Designing a minibinder against a grapevine methyltransferase

The target is the chloroplastic 2-phytyl-1,4-beta-naphthoquinone methyltransferase of Vitis vinifera, or possibly one domain of it. Its binding site combines a short exposed strand with neighboring helices and loops.

Target sequence: MIYFYHHFLDLCCGSGDLAFLLSERVGSDGKVIGFDFSRKQLSVASLRQHLLSKACYKNIEWIEGDAIELPFSDCSFDAITMGYGLRNVFDRCKAMQEMFRVLKPGQGYPSLISIKALNHLLHQLRYC

The binder has 74 residues and meets this site with two helices and two strands.

Starting design: SRFRETIDILRDVLQRPFEERVAAGEEKVDFLVLVAEPDPDDPDDPDAPRIRLFAMEGIDREEFDEFLDEMRAA

Backbone model:
Amino acid sequence: MIYFYHHFLDLCCGSGDLAFLLSERVGSDGKVIGFDFSRKQLSVASLRQHLLSKACYKNIEWIEGDAIELPFSDCSFDAITMGYGLRNVFDRCKAMQEMFRVLKPGQGYPSLISIKALNHLLHQLRYC
Amino acid sequence: SRFRETIDILRDVLQRPFEERVAAGEEKVDFLVLVAEPDPDDPDDPDAPRIRLFAMEGIDREEFDEFLDEMRAA
Repeated sequence: MIYFYHHFLDLCCGSGDLAFLLSERVGSDGKVIGFDFSRKQLSVASLRQHLLSKACYKNIEWIEGDAIELPFSDCSFDAITMGYGLRNVFDRCKAMQEMFRVLKPGQGYPSLISIKALNHLLHQLRYC
Repeated sequence: SRFRETIDILRDVLQRPFEERVAAGEEKVDFLVLVAEPDPDDPDDPDAPRIRLFAMEGIDREEFDEFLDEMRAA
């Protein structure tokens, strides 16, 4: 059987705005995890999920935690989004290491990054 | 391809969050997007790209449009 399911991780998802949009596109066959440090934000997200009552939203799971220690297996996700970037993350290097760890590899080694990302993040990656 | 489908999904969904944050008074918007990049043509090359990072940090409308174009071209 050929799988076409997409598995997305939305880090620092807050009350779920981006996670809901991702879920609408991947549908009930996909999976979206909304991950946030704030239990209060995830409670709002869960309530919104319940009230909106769409079939595609049933595949959204909300998980509380810290991005520097993701509770997911290696190579689990097709993509990771972070709506506020790394500016609110205390340990950017460790958070990036965890993101690379849980992201499904394509067909090789760490890839091209944009110049803006390079200036902001590459220095931290090298010390990790 | 799975990579192309993933990119298309992300391009479709990022537009609204950007516009809503601008409408809420944010003059600069940050996003960070990482995508698994399949390379079926060269799976054993140690230098082959594996993860595509798209970073938007402090981005206005024009830069956001360029960011979406970069994603489309990937």

All structures and outcomes here are computed, and none has been confirmed by experiment. Each mutant is built on, and compared with, the best design so far, called the current lead.

Is the D42E mutant a stronger binder than the starting design, or a weaker one? Neither; it is predicted to bind about equally. Binder position 42 lies in a loop, where neither aspartate nor the longer glutamate makes lasting contact with the target. The mutation is not kept.

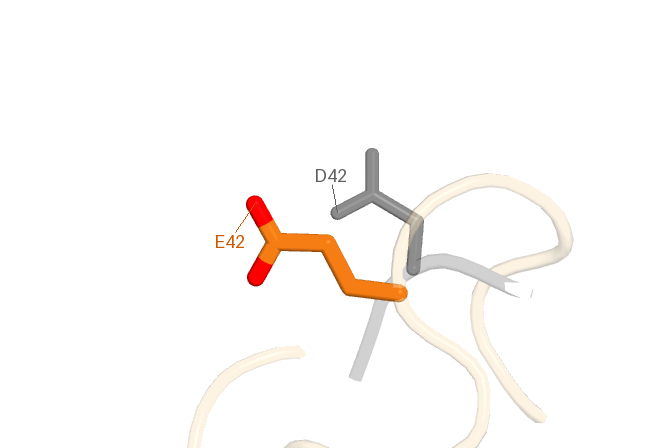
D42E, with the old side chain gray and the new one orange; target residues, blue in other close-ups, are too distant to appear. Throughout, dashed lines are the polar contacts of just the one model drawn; the text goes by what most predictions agree on, which may be fewer bonds.

Should you prioritize a mutant combining R2M, L10K and R21Q? No; predicted binding falls sharply. All three sit in the binder's first helix. Arg2 forms a salt bridge with target Asp78, Arg21 hydrogen-bonds to the backbone of target Gly83, and Leu10 grazes target Phe8 and Leu22. The mutant cannot be placed reliably, perhaps because it removes both arginines while putting a charge near nonpolar side chains.

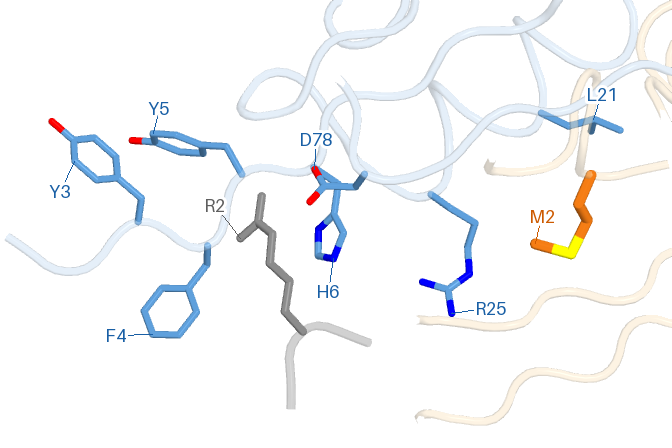
R2M, overlaid on the earlier design's pose, with target Tyr5, His6 and Asp78.

Where does I9E belong: stronger, weaker or unchanged? Much weaker, by prediction. Ile9, in the binder's first helix, rests against target His6, Phe8 and Arg25, whereas the glutamate mutant finds no convincing bound arrangement. This spot seems to need a hydrophobic side chain, despite the positive charge nearby.

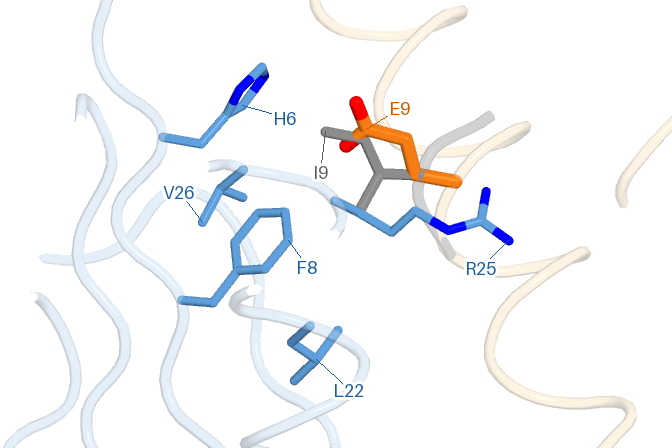
I9E among target His6, Phe8, Leu22, Arg25 and Val26.

Does a mutant with E5T, A48L and I51L hold the target more tightly? Seemingly not; its modelled grip loosens. In the binder's second strand, Leu51 keeps isoleucine's contacts with target Phe100 and Leu103 but loses the backbone hydrogen bond to target Ser111. Helix residue Thr5 still meets target His6, and loop residue Leu48 only brushes target Gln107. Leucine favors strands less than isoleucine does, which may matter, though the three effects cannot be separated.

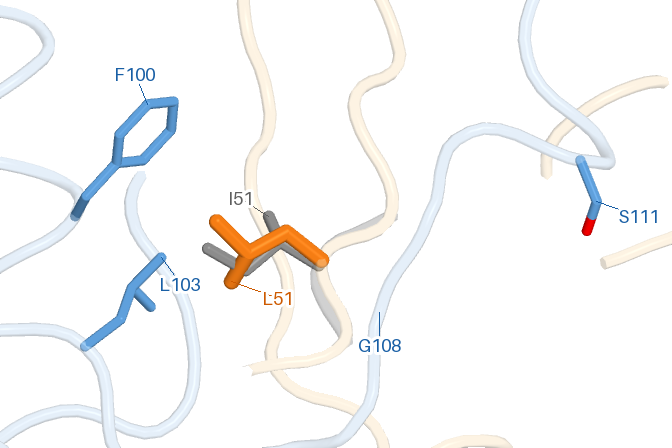
I51L beside target Phe100, Leu103 and Ser111.

Does V35G make a stronger binder or a weaker one? A weaker one is predicted. Position 35, in the binder's first strand, only skims target Asp78, Ala79 and Leu103 with either residue, so the contacts do not explain the drop. Flexible glycine may destabilize a strand that pairs with the target's own.

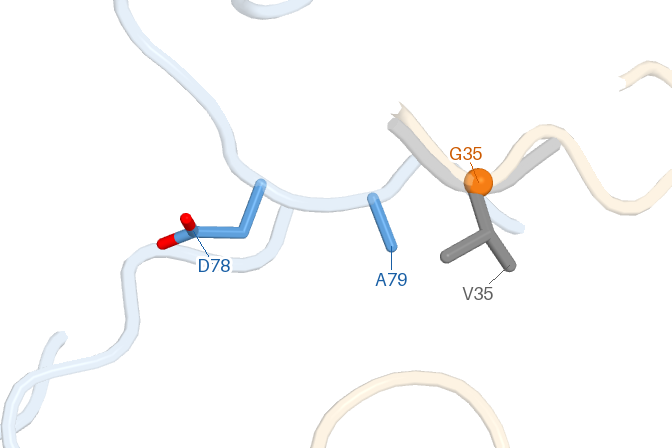
V35G next to target Asp78 and Ala79.

Is the combination of T6Y, R21T and L32T worth prioritizing? No; expected binding drops steeply. In the binder's first strand, Thr32 retains the backbone bond to target Met82 but gives up leucine's packing against target Leu86. In the first helix, Thr21 loses the bond to target Gly83. The bulky Tyr6 reaches target Asp78, possibly displacing binder Arg2, whose salt bridge there disappears. Any of these losses could contribute.

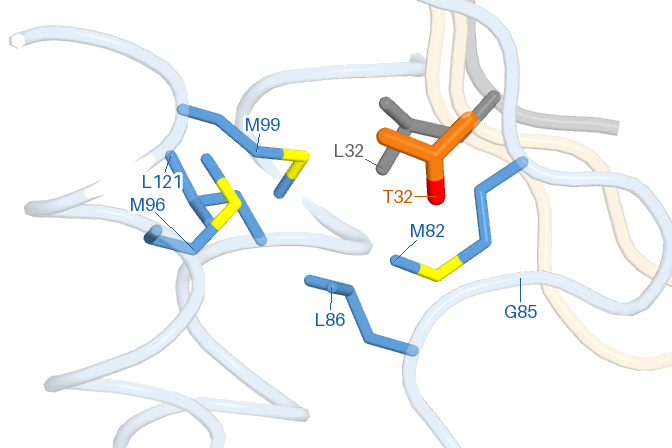
L32T with target Met82, Leu86, Met96 and Met99.

How would you classify R21K, P49N and E57Q together: stronger, weaker or unchanged? Essentially unchanged in the prediction. Binder Lys21 still lies against target Tyr84 but lacks the bond to Gly83. Loop residue Asn49 picks up target Pro105, and second-strand Gln57 trades a hydrogen bond with target His120 for contact with Gln124. The lost bonds appear dispensable or compensated, and the current lead stays.

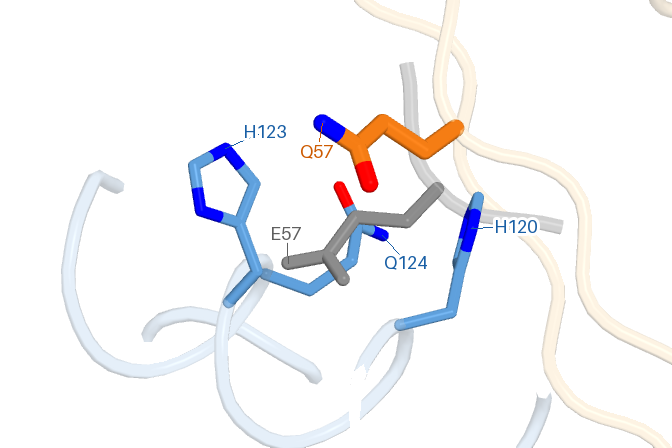
E57Q near target His120, His123 and Gln124.

Do E26K, E57F and E70M tighten the binder's hold? Apparently not; the predicted hold is far looser. Beforehand, the binder's loop residue Glu26 has no steady partner, Glu57 hydrogen-bonds to target His120, and second-helix Glu70 just reaches target Ser114. Afterward there is no dependable bound structure to read. Replacing three acids shifts the binder's charge considerably, which is one possible cause.

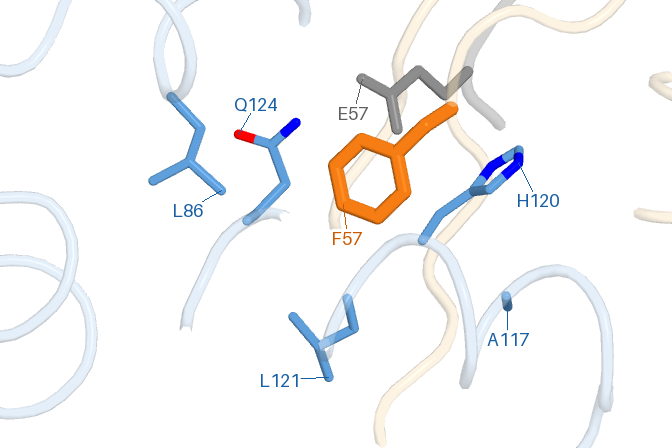
E57F with target Leu86, His120, Leu121 and Gln124.

Which better describes D39W, stronger or weaker? Neither; computed binding is about the same. Asp39 sits in a binder loop without a regular target partner, while tryptophan reaches target Gln107 and Gly108. Elsewhere, binder Glu63 loses its salt bridge with target Lys116. Added contact need not bring a net gain, and the mutation is left behind.

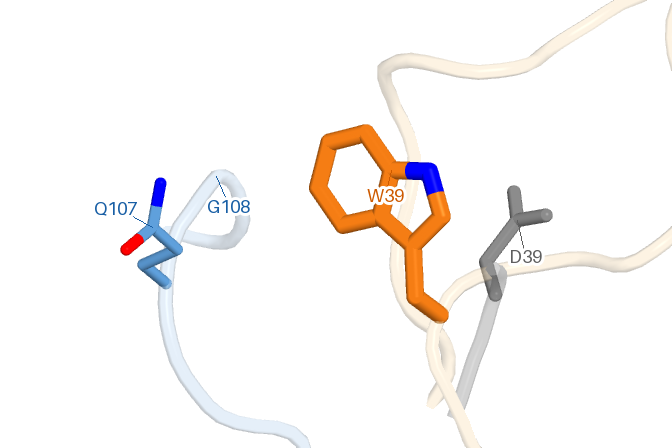
D39W beside target Gln107 and Gly108.

Should a mutant carrying P17D, E20R and D30S be high on your list? Yes; predicted binding rises greatly, and it becomes the current lead. In the binder's first helix, Arg20 forms a salt bridge with target Asp17, where glutamate had no steady contact and offered the same charge. The binder's own Asp17 touches target Leu18 as well as Leu21, and binder Arg16 gains a salt bridge with target Glu24. First-strand Ser30 stays against target Tyr84 but gives up the bridge to Arg87. The helix's new charge pairs plausibly outweigh that loss, though no mutation is tested alone.

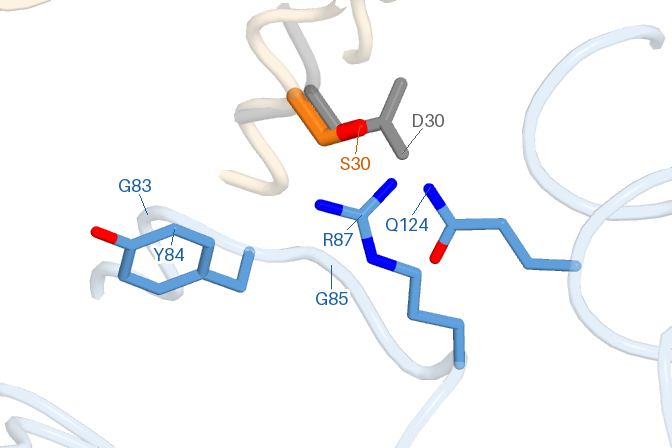
D30S with target Gly83, Tyr84, Gly85 and Arg87.

Is the mutant with L14V, A36F and P46A stronger, weaker or unchanged? Its predicted binding is about unchanged, so it is set aside. In the binder's first strand, Phe36 keeps alanine's backbone bond to target Asp78 and its contacts with Lys104 and Pro105, adding packing against Asp78. Helix residue Val14 loses a faint contact with target Leu18, and loop position 46 stays uninvolved.

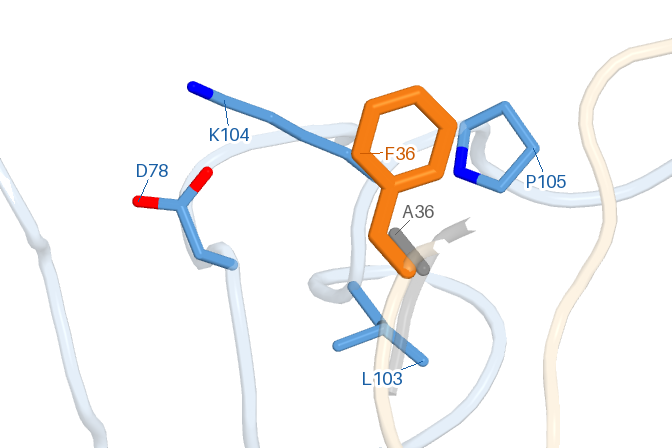
A36F among target Asp78, Leu103, Lys104 and Pro105.

Does L32E grip the target more firmly? It seems not; the computed grip weakens. Binder Glu32 preserves the backbone bond and packing with target Met82 but, like threonine earlier, loses target Leu86. A carboxylate is probably costly to bury in these oily surroundings.

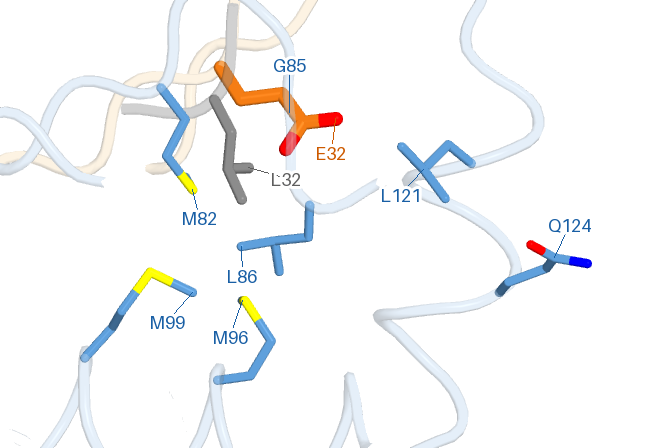
L32E with target Met82, Leu86, Met96 and Met99.

Do D17L, S30D and I51L together strengthen or weaken the binder? They are predicted to weaken it. Binder Leu17 still touches target Leu18 and Leu21, and Asp30 restores the salt bridge with target Arg87. However, binder Arg20 loses its bridge to target Asp17, and Leu51 again lacks the backbone bond to target Ser111. Leucine at 51 has now appeared in two weaker mutants, which is suggestive but does not isolate it.

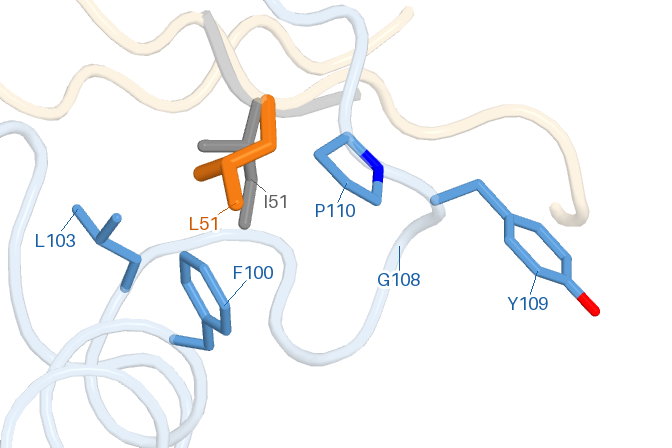
I51L near target Phe100, Leu103 and Pro110.

Does A36R deserve priority when you choose binders to make? Yes; expected binding improves, and this mutant becomes the current lead. Binder Arg36 keeps the backbone bond to target Asp78, adds a salt bridge with it, and hydrogen-bonds to the backbones of target Cys75 and Phe77. Phenylalanine here brought no gain in a combined mutant, so arginine's charge and hydrogen-bond donors probably matter more than its size.

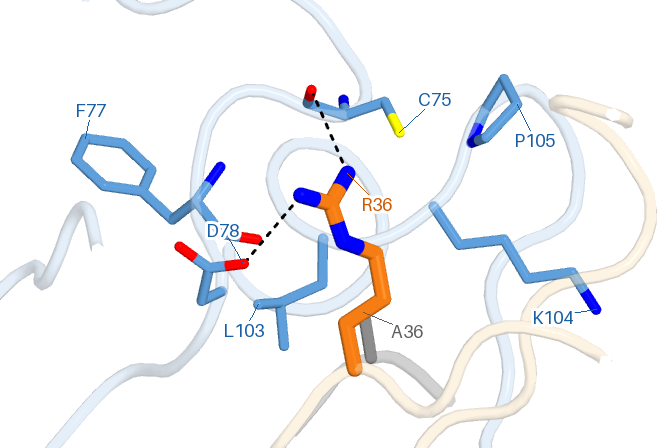
A36R with target Cys75, Phe77, Asp78 and Leu103.

Which bin fits I51V: stronger, weaker or no change? No real change is predicted, and isoleucine stays. Binder Val51 loses target Pro110 but still meets Phe100, Leu103 and Lys104. Valine and isoleucine both branch close to the backbone, a shape that suits strands and that leucine lacks, which may explain the tolerance.

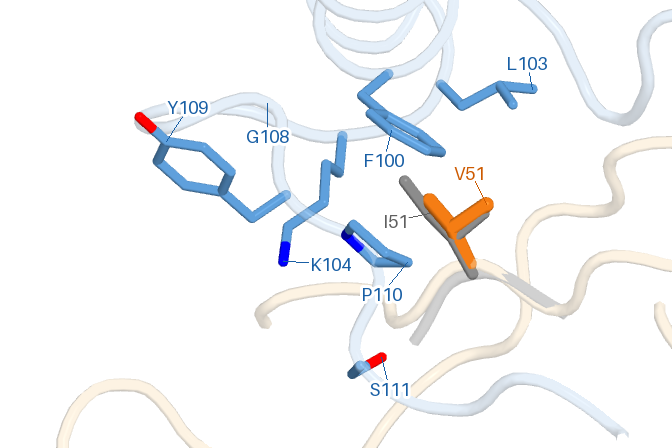
I51V beside target Phe100, Leu103, Lys104 and Pro110.

Does F31Y hold on more tightly? Seemingly not; its modelled grip stays similar. Either ring, in the binder's first strand, lies against target Gly83. Backbone bonds appear between binder Ser30 and target Gly85 and between binder Ile51 and target Ser111, but they bring no clear benefit, and the mutation is not carried forward.

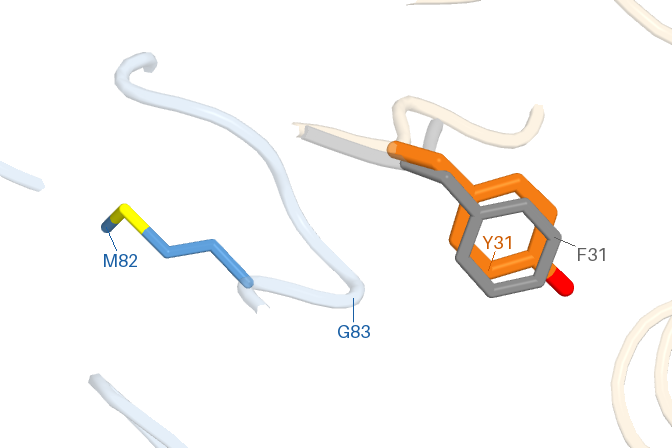
F31Y next to target Met82 and Gly83.

Is a mutant with F31A, L34F and L53H stronger or weaker than the current lead? Weaker, according to the prediction. In the binder's first strand, Ala31 hardly reaches target Gly83, and Phe34 keeps target Met99 and Phe100 but exchanges Leu103 for Met96. In the second strand, His53 leaves target Ile113 and Ala117 for Leu121. The binder shifts on the target, suggesting that the reshaped hydrophobic surface fits less well.

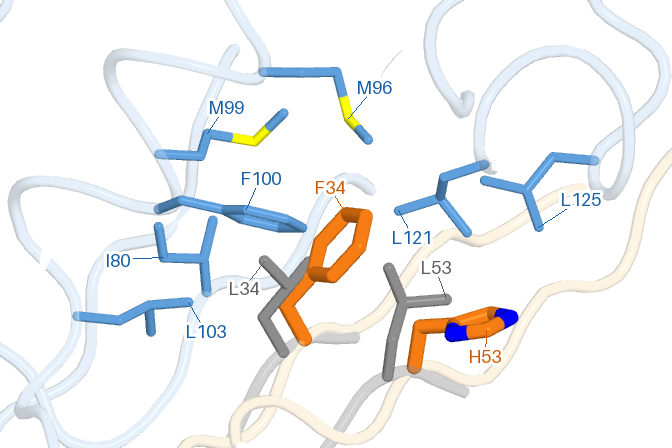
L34F and L53H with target Met96, Met99, Phe100, Leu103 and Leu121.

Is there reason to prioritize P49V? None in particular; predicted binding is about level, and proline stays. In this binder loop, Pro49 makes a backbone hydrogen bond to target Lys104, whereas valine leans against target Lys104 and Pro105. Binder Glu66 also loses its salt bridge with target Lys116, and the changes appear to balance.

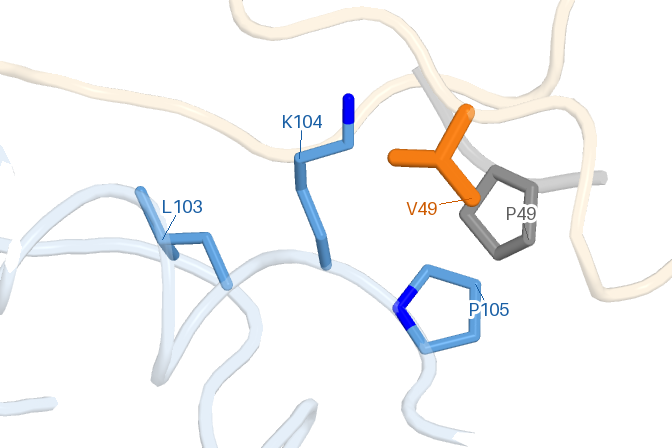
P49V near target Leu103, Lys104 and Pro105.

The best design overall carries P17D, E20R, D30S and A36R, and is predicted to bind far better than the starting design.

Final design: SRFRETIDILRDVLQRDFERRVAAGEEKVSFLVLVREPDPDDPDDPDAPRIRLFAMEGIDREEFDEFLDEMRAA

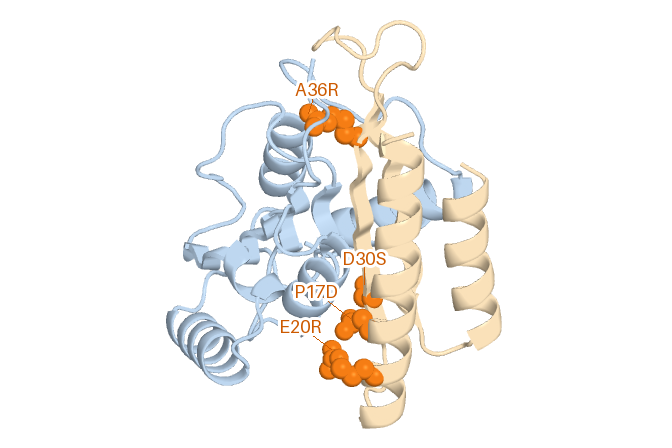
The final complex, with the target pale blue, the binder pale orange and the side chains that differ from the start as orange spheres.

The predictions favor a binder whose first strand pairs with the target, through backbone bonds from positions 32, 34 and 36 to target Met82, Ile80 and Asp78. They favor leucine at 32 against target Leu86, valine over glycine at 35, and arginine at 36 to engage target Asp78 and the nearby backbone. An aromatic ring at binder position 31 and leucines at 34 and 53 look worth keeping, though their loss is tested only as a group. Isoleucine or valine suits position 51, against target Phe100 and Leu103.

Along the binder's first helix, the predictions favor hydrophobic Ile9 against target Phe8. With less direct support, they also favor arginines at 2, 16 and 20, facing target Asp78, Glu24 and Asp17 respectively. Changes at binder loop positions 39, 42 and 49 offer little. The choices to avoid, by these predictions, are glutamate at the hydrophobic positions 9 and 32, glycine at 35 in the pairing strand and, more tentatively, leucine at 51.